The target was the delta subunit of mitochondrial ATP synthase from placental mammals, part of the enzyme's central stalk.

Target sequence: MVFFSGANVRQVDVPTLTGAFGILASHVPTLQVLRPGLVVVHAEDGTTSKYFVSSGSVTVNADSSVQLLAEEAVTLDMLDLGAAKANLERAQAELSGAADEARRAEVQILIEANEALVKALE

The site lay mainly along the target's C-terminal helix, where alanines, leucines and an isoleucine were interspersed with glutamates. An 86-residue minibinder met it through its first and third helices.

Starting binder sequence: SREAMYEKYIEKLREALEVFLGIAEKRMTPAAAERARRRLISMYESARRRLEEMMERGVSAEEGRRELALQIMKMIPALVRIYRQQ

Co-folded model of the target and the binder:
């Protein structure tokens, strides 16, 4: 259930009970349990990536690598019609490959929900 | 106009809510569907107020559209979680 694993991370802002909390890449490994909310990853090159996560944890390691574990997470970068269509196509491809009936039912929910998102952005 | 675009966004939000409520009714047990309905309506009301606030503050229609997308997208994991827990 690793959603994100990256290197050369300067800082990760995570949602906590008291608000957003910044975790700096340092010599001390840090684990933080997340509330649902926005996670922002700041790379050393100045770029940022934003994710909405339901719940989970983030680990910032001494080597400046980061692992984000979440039950559900979505990227907020490039949230536009093209990204929504790509997500729909991925869900449709997963349906064709799924053998487990419980998994197929879940994927069908994802297809229908993502279709609503695509329609809203058109 | 900017305000006309925000009115369009709020309509699209309501339409997406109706689709999500239909998914819950179709694919979940009655108890799970009721939990999903309460959660989704709460998320809808919060999202609508956010879009109305952005409109009143003069926020661009482009930013409003991105906010619409975010709010609808947040409903998807909420729906799936309730389905999984039924």
């Amino acid at each position: 259930m690793v959603f994100f694993s990256g290197a050369n991370v300067r800082q990760v802002d995570v949602p906590t009970l008291t608000g957003a909390f910044g975790i700096l890449a340092s010599h001390v490994p840090t684990l933080q349990v997340l509330r649902p909310g926005l996670v922002v990853v700041h790379a050393e090159d100045g770029t940022t990536s934003k994710y909405f996560v339901s719940s989970g944890s983030v680990t910032v390691n001494a080597d400046s690598s980061v692992q984000l574990l979440a039950e559900e997470a979505v990227t907020l970068d490039m949230l536009d019609l093209g990204a929504a269509k790509a997500n729909l196509e991925r869900a449709q491809a997963e349906l064709s490959g799924a053998a487990d009936e419980a998994r197929r039912a879940e994927v069908q929910i994802l297809i229908e929900a993502n279709e609503a998102l695509v329609k809203a952005l058109e | 106009s900017r305000e006309a675009m925000y009115e369009k966004y709020i309509e699209k939000l309501r339409e997406a809510l109706e689709v999500f409520l239909g998914i819950a009714e179709k694919r979940m047990t009655p108890a799970a569907a009721e939990r999903a309905r309460r959660r989704l309506i709460s998320m809808y009301e919060s999202a609508r107020r956010r879009l109305e606030e952005m409109m009143e503050r003069g926020v661009s229609a482009e930013e409003g559209r991105r906010e619409l997308a975010l709010q609808i997208m947040k409903m998807i994991p909420a729906l799936v979680r309730i389905y999984r827990q039924q």

All structures and outcomes were computed, with binding inferred from modelled complexes rather than measured. Each mutant was compared with the template, the best design up to that point.

## Mutant 1: positions 27 and 66

Arg27Lys with Arg66Val was predicted to weaken binding. Binder Arg27 had lain against target Gln108 and Ile109 and formed a salt bridge with Glu112, whereas Arg66 only grazed target Leu79. Lysine kept the charge but may have fitted less well; the mutant had no reliable pose, and neither mutation could be singled out.

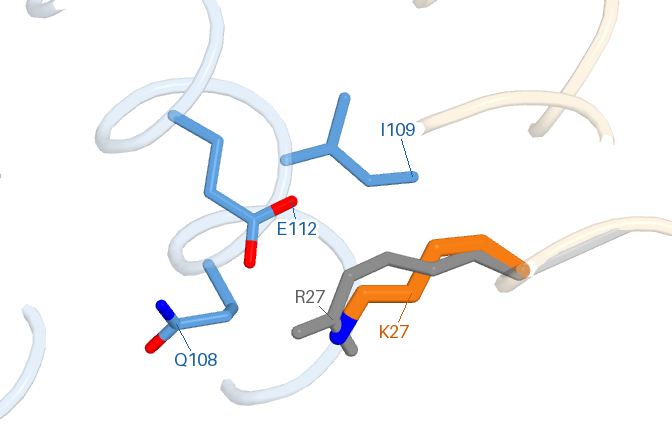
Arg27Lys laid onto the earlier pose near target Gln108, Ile109 and Glu112, with the old side chain gray, the new one orange and target residues blue. Only one of the repeated predictions is pictured each time, with dashes for its possible hydrogen bonds; the description keeps to bonds found in a majority of the models.

## Mutant 2: positions 68 and 79

Leu68Arg with Leu79Phe was far less likely to bind, by the model. Binder Leu68 had brushed target Ala120, and binder Leu79 had rested on Ile109. The new charge or the bulkier ring may have disturbed this nonpolar packing, but the complex was too uncertain to tell.

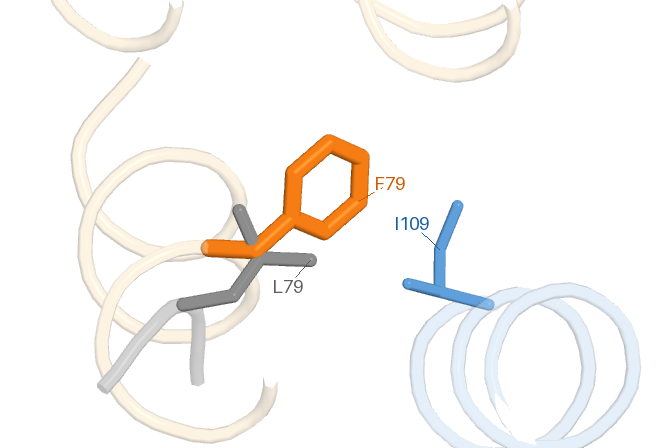
Leu79Phe beside target Ile109.

## Mutant 3: position 80

Val80Thr was predicted to be tolerated, with no clear gain. Threonine, similar to valine in shape, kept the contact with target Leu110 but lost that with Glu106. Binder Arg84 also no longer sat near the like charge of target Arg103, possibly offsetting the loss. Valine was retained.

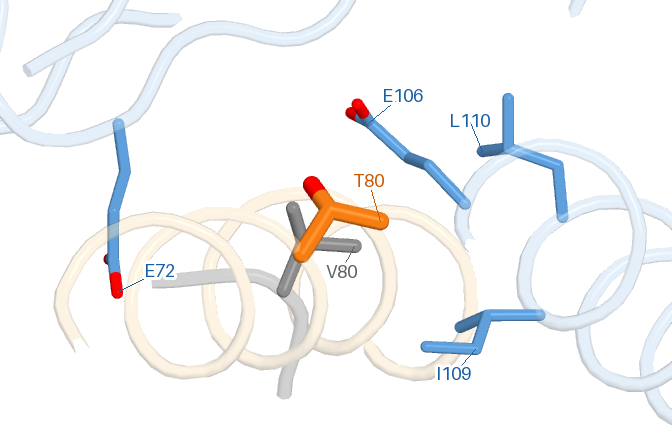
Val80Thr with target Glu106, Ile109 and Leu110.

## Mutant 4: positions 23 and 80

Ile23Asp and Val80Tyr together were expected to reduce affinity sharply, and gave no dependable pose. Binder Ile23 had covered target Ile109, Glu112 and Ala113, so aspartate would bring a negative charge to a largely nonpolar patch beside a glutamate. Tyrosine may also have been too large for valine's place against Glu106 and Leu110.

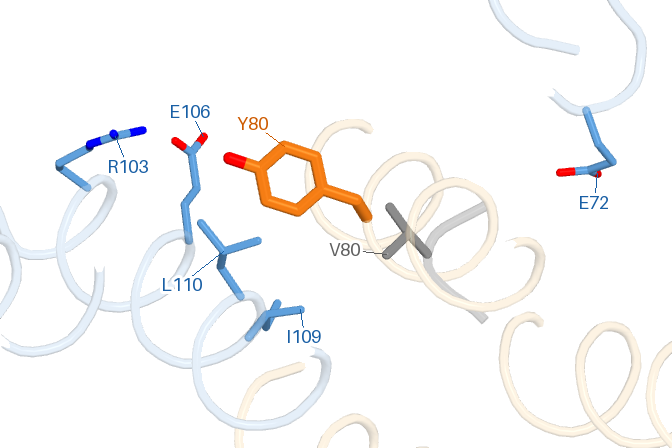
Val80Tyr with target Glu106, Ile109 and Leu110.

## Mutant 5: position 83

Tyr83Leu was predicted to be damaging. The binder's tyrosine had lain against target Glu106 and Ile109. Although the new pose was uncertain, this single change suggested that a branched hydrophobic side chain could not replace the flat ring.

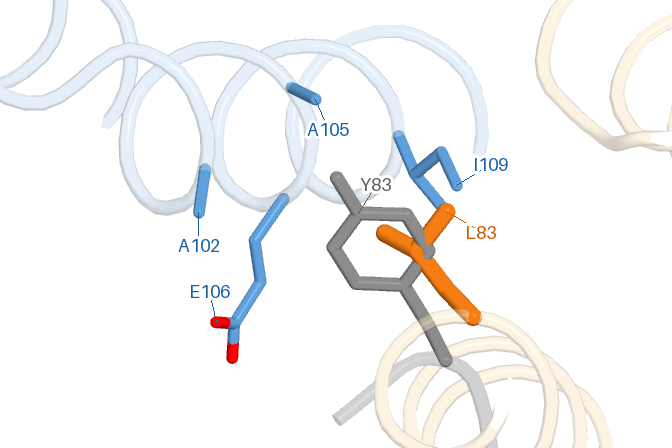
Tyr83Leu near target Ala102, Ala105, Glu106 and Ile109.

## Mutant 6: positions 23 and 73

Combining Ile23Arg with Met73Tyr greatly weakened predicted binding and left the binder without a settled placement. Arginine put a charge where isoleucine had covered target Ile109 and Ala113, while a rigid ring replaced the flexible methionine against target Val74 and Leu79. Either could have been responsible.

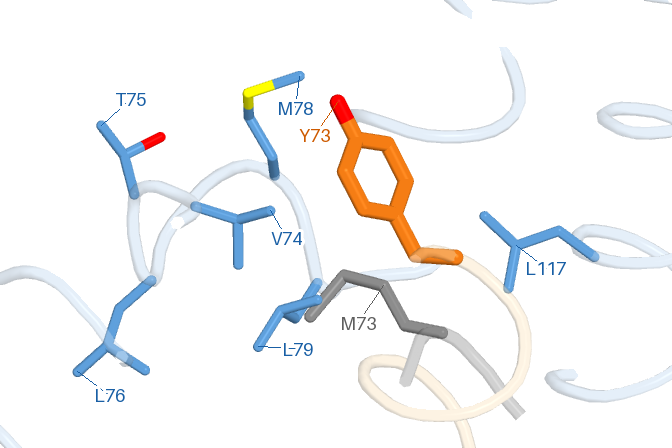
Met73Tyr near target Val74, Leu79 and Leu117.

## Mutant 7: position 76

Ile76Val made binding less likely, by the model. Binder Ile76 had fitted against target Ala113 and Asn114. No trustworthy pose emerged, but valine, one carbon shorter, probably could not reach as well toward the small alanine.

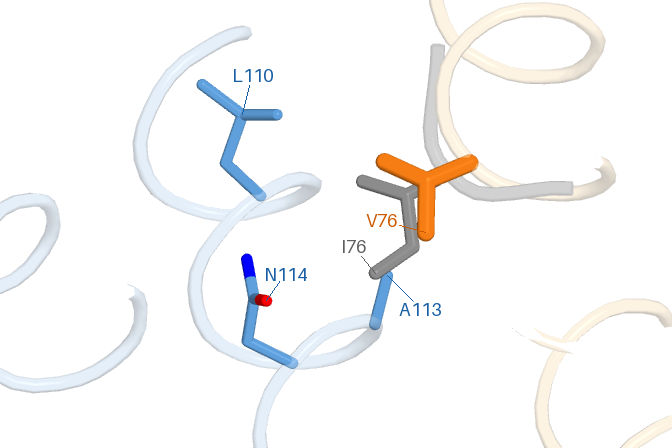
Ile76Val beside target Leu110, Ala113 and Asn114.

## Mutant 8: positions 27, 83 and 84

Arg27Gln, Tyr83Leu and Arg84Tyr were jointly expected to reduce affinity, and the pose was unresolved. They removed the charges that had paired binder Arg27 with target Glu112 and Arg84 with Glu106. Since Tyr83Leu had been unfavorable alone, the cost of losing these salt bridges remained unknown.

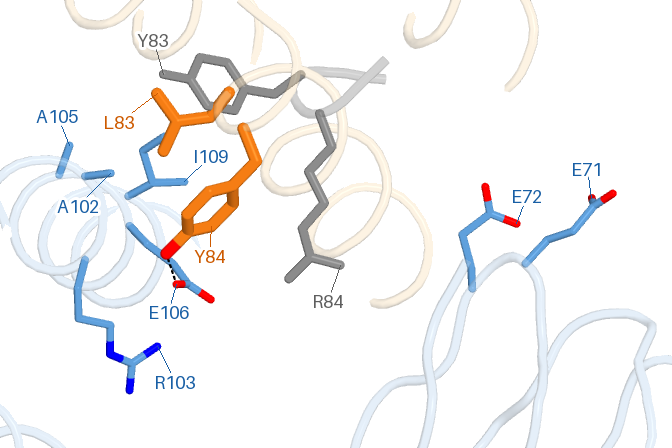
Tyr83Leu and Arg84Tyr near target Arg103, Glu106 and Ile109.

## Mutant 9: positions 12 and 27

Lys12Arg with Arg27Tyr was predicted to strengthen binding. Binder Arg12 kept lysine's packing on target Ala120 and its hydrogen bond to the Glu122 backbone, and added one to the Ala120 backbone. Tyr27 exchanged the Glu112 salt bridge for a hydrogen bond and lay across Gln108, Ile109 and Glu112, plausibly suiting this mixed polar and nonpolar surface. Binder Tyr83 also gained contact with Ala105 and a hydrogen bond to the Ala102 backbone. Both mutations entered the template, their contributions unseparated.

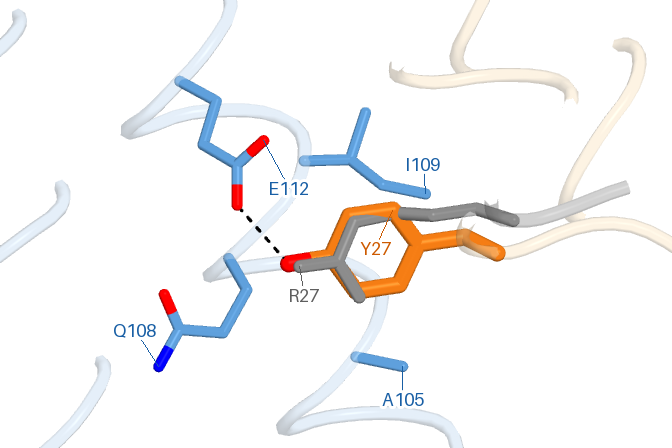
Arg27Tyr with target Gln108, Ile109 and Glu112.

## Mutant 10: position 65

Arg65Lys was predicted to be advantageous and was carried forward. Like arginine, the lysine packed against target Leu121 and hydrogen-bonded to its backbone. Binder Arg66 settled onto target Leu79, while binder Phe20 lost Ala116. These small changes did not clearly explain the gain.

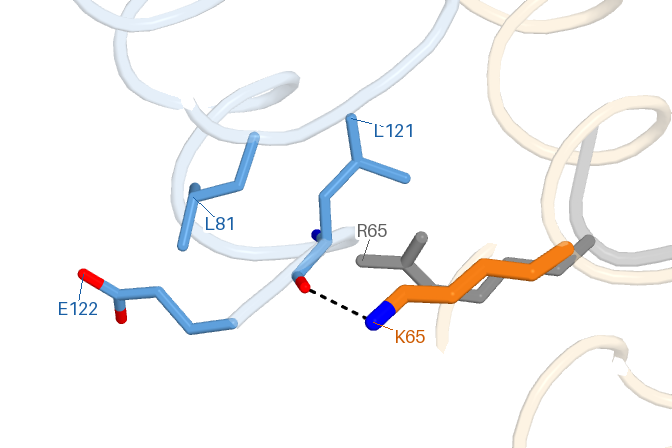
Arg65Lys beside target Leu121 and Glu122.

## Mutant 11: positions 12 and 72

Arg12Ser with Ile72Asn was expected to lower affinity substantially, and no credible pose remained. Serine was probably too short to reach the target backbone at Ala120 and Glu122, and asparagine put a polar amide where binder Ile72 had met target Leu117.

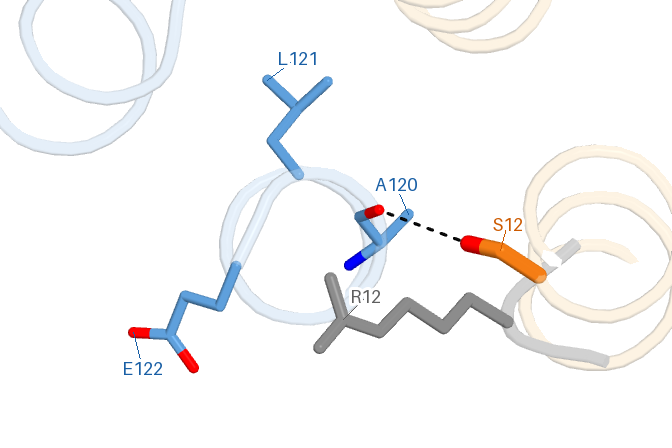
Arg12Ser near target Ala120, Leu121 and Glu122.

## Mutant 12: position 83

Tyr83His left predicted binding essentially unchanged and was not adopted. Histidine lost the hydrogen bond to target Ala102 but still lay on Ala105, Glu106 and Ile109. Elsewhere, binder Arg81 paired with target Glu71 and Phe20 regained Ala116, while Arg66 left target Leu79. Taken with the leucine result, this suggested that the ring mattered more than the hydroxyl.

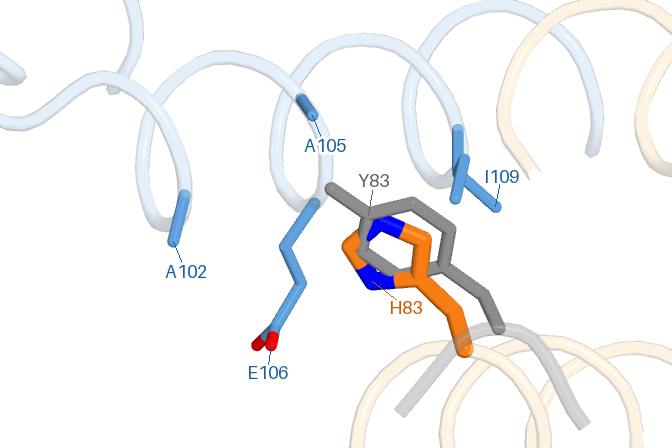
Tyr83His with target Ala102, Ala105, Glu106 and Ile109.

## Mutant 13: positions 68 and 83

Leu68Ile with Tyr83Asn was predicted to be severely damaging. Binder Ile68 lost leucine's faint contacts with target Ala120 and Leu121. Asn83 held only Ile109, giving up Ala102, Ala105 and Glu106. This fitted a preference for a ring at position 83, although Leu68Ile may have contributed.

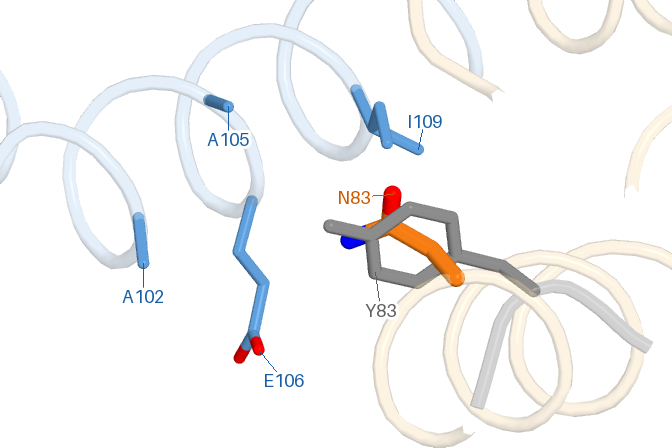
Tyr83Asn with target Ala102, Ala105, Glu106 and Ile109.

## Mutant 14: positions 12, 16 and 70

The reversion Arg12Lys, together with Ala16Val and Leu70Ala, was expected to enhance affinity. Binder Lys12 kept its packing on target Ala120 without the backbone hydrogen bonds, Val16 lightly touched Ala116 and Ala120, and Ala70 gave up leucine's contact with target Leu76.

The pose shifted. Binder Glu63 formed a salt bridge with target Lys50, Lys65 reached Asp77, and Arg66 moved from target Leu79 to Leu76. Binder Ala69 left target Leu79, and Met73 left Val74. The smaller side chain at 70 may have permitted this repositioning, but no mutation was tested alone. All three entered the template.

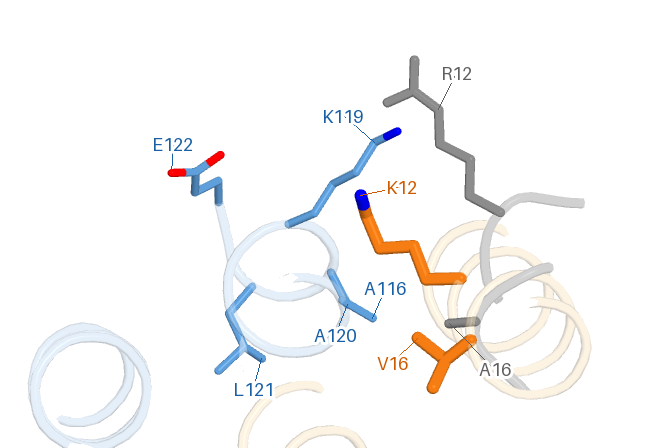
Arg12Lys and Ala16Val near target Ala116, Ala120 and Glu122.

## Mutant 15: position 69

With Ala69Gly, the binder was less likely to bind, by the model. In the shifted template, binder Ala69 sat against target Asp80 and Leu121, and Arg66 formed a salt bridge with Asp80. Glycine only skimmed Leu117 and Leu121, and that bridge disappeared. Removing the methyl group probably loosened the packing and may have destabilized the helix.

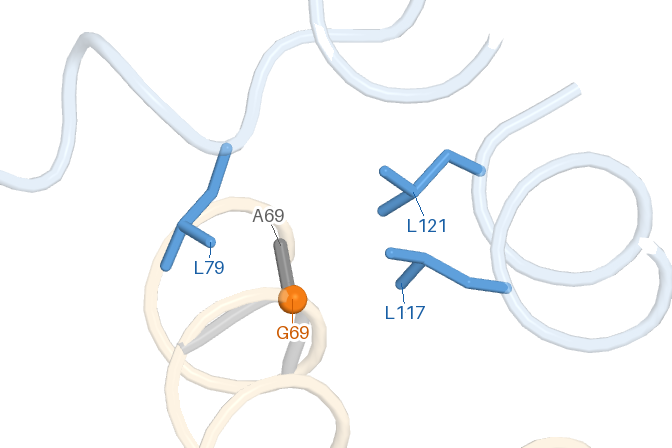
Ala69Gly near target Leu79, Leu117 and Leu121, with the old binder laid onto the new pose.

## Mutant 16: position 73

Met73Leu was predicted to weaken binding. Binder Met73 had spanned target Asp80 and Leu117, whereas leucine reached only Leu117. Binder Val16 and Ala69 gained packing, but the Glu63 and Arg66 salt bridges and the Lys65 contact with target Asp77 were lost. Methionine's long, unbranched chain seemed to support this arrangement.

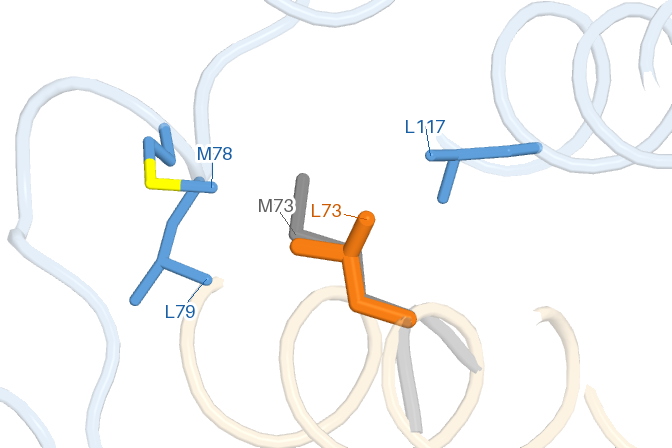
Met73Leu near target Leu79 and Leu117, with the old binder laid onto the new pose.

## Mutant 17: positions 65 and 73

Lys65Arg with Met73Ile caused a large fall in expected affinity. Binder Arg65 held target Leu121 but lost Asp77, and Ile73 held Leu117 but lost Asp80. The salt bridges to target Lys50 and Asp80 again disappeared. This agreed with the earlier results at both positions, although the cost could not be apportioned.

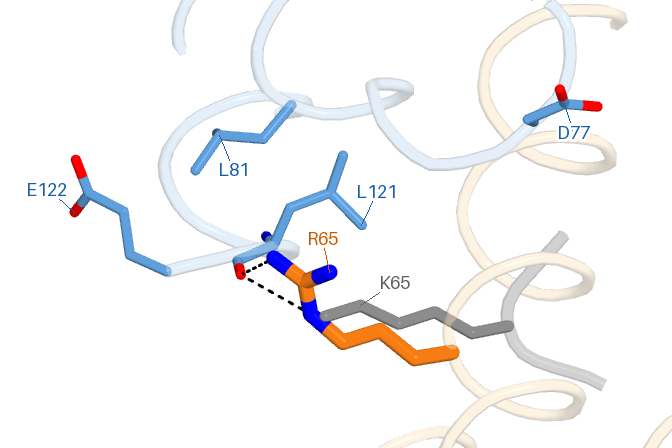
Lys65Arg with target Asp77, Leu121 and Glu122.

## Mutant 18: position 20

Phe20Tyr was predicted to be neutral. The binder's ring still rested on target Ala113, and the tyrosine added a hydrogen bond to that residue's backbone. The cost of taking a hydroxyl out of water may have cancelled the benefit. Phenylalanine was kept.

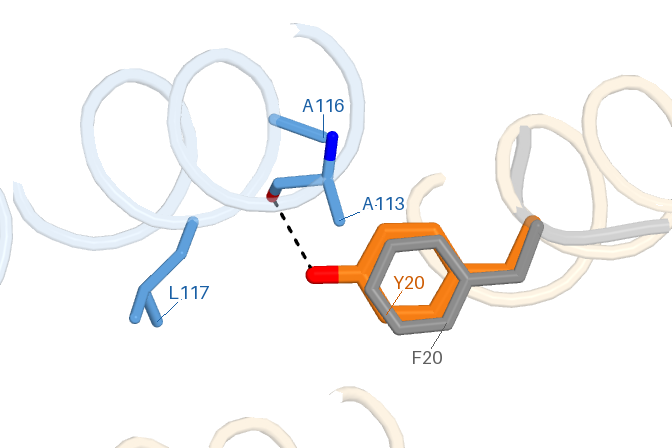
Phe20Tyr beside target Ala113, Ala116 and Leu117.

## The final design and the target's preferences

Mutant 14 was the best design overall, with a confidently modelled interface and far better predicted binding than the start. It carried Ala16Val, Arg27Tyr, Arg65Lys and Leu70Ala.

Final binder sequence: SREAMYEKYIEKLREVLEVFLGIAEKYMTPAAAERARRRLISMYESARRRLEEMMERGVSAEEGKRELAAQIMKMIPALVRIYRQQ

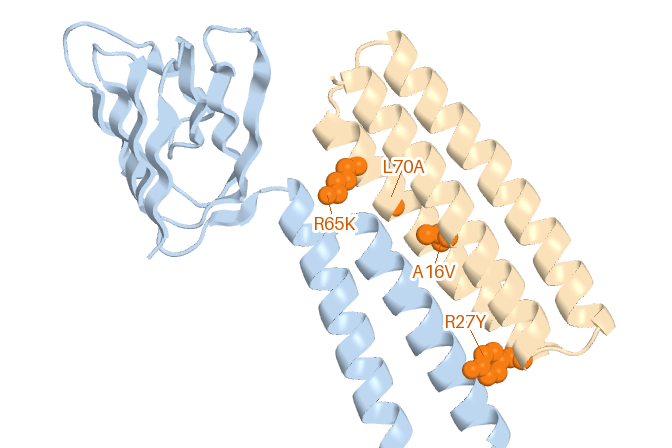
The whole final complex, with the target pale blue, the binder pale orange and side chains that differ from the start as orange spheres.

The predictions favored close nonpolar packing along target Ile109, Leu110, Ala113, Ala116, Leu117, Ala120 and Leu121, supplied chiefly by binder Val19, Phe20, Ile23, Ala69, Ile72, Met73, Ile76, Leu79 and Val80. Single mutations supported isoleucine at 76, alanine at 69, methionine at 73, lysine at 65 and a ring, tyrosine or histidine, at 83. Threonine at 80 and tyrosine at 20 were tolerated, while Tyr27, Val16 and Ala70 were favored only in combinations.

Around this core, the preferred model paired binder Lys26 with target Glu112, Arg84 with Glu106, Arg66 with Asp80 and Glu63 with Lys50. The predictions argued against shortening the side chains at 69 and 76, branching at 73 and removing the ring at 83. Less certainly, because these changes came with others, they also disfavored charge at 23, polarity at 72 and bulky rings at 79 and 80.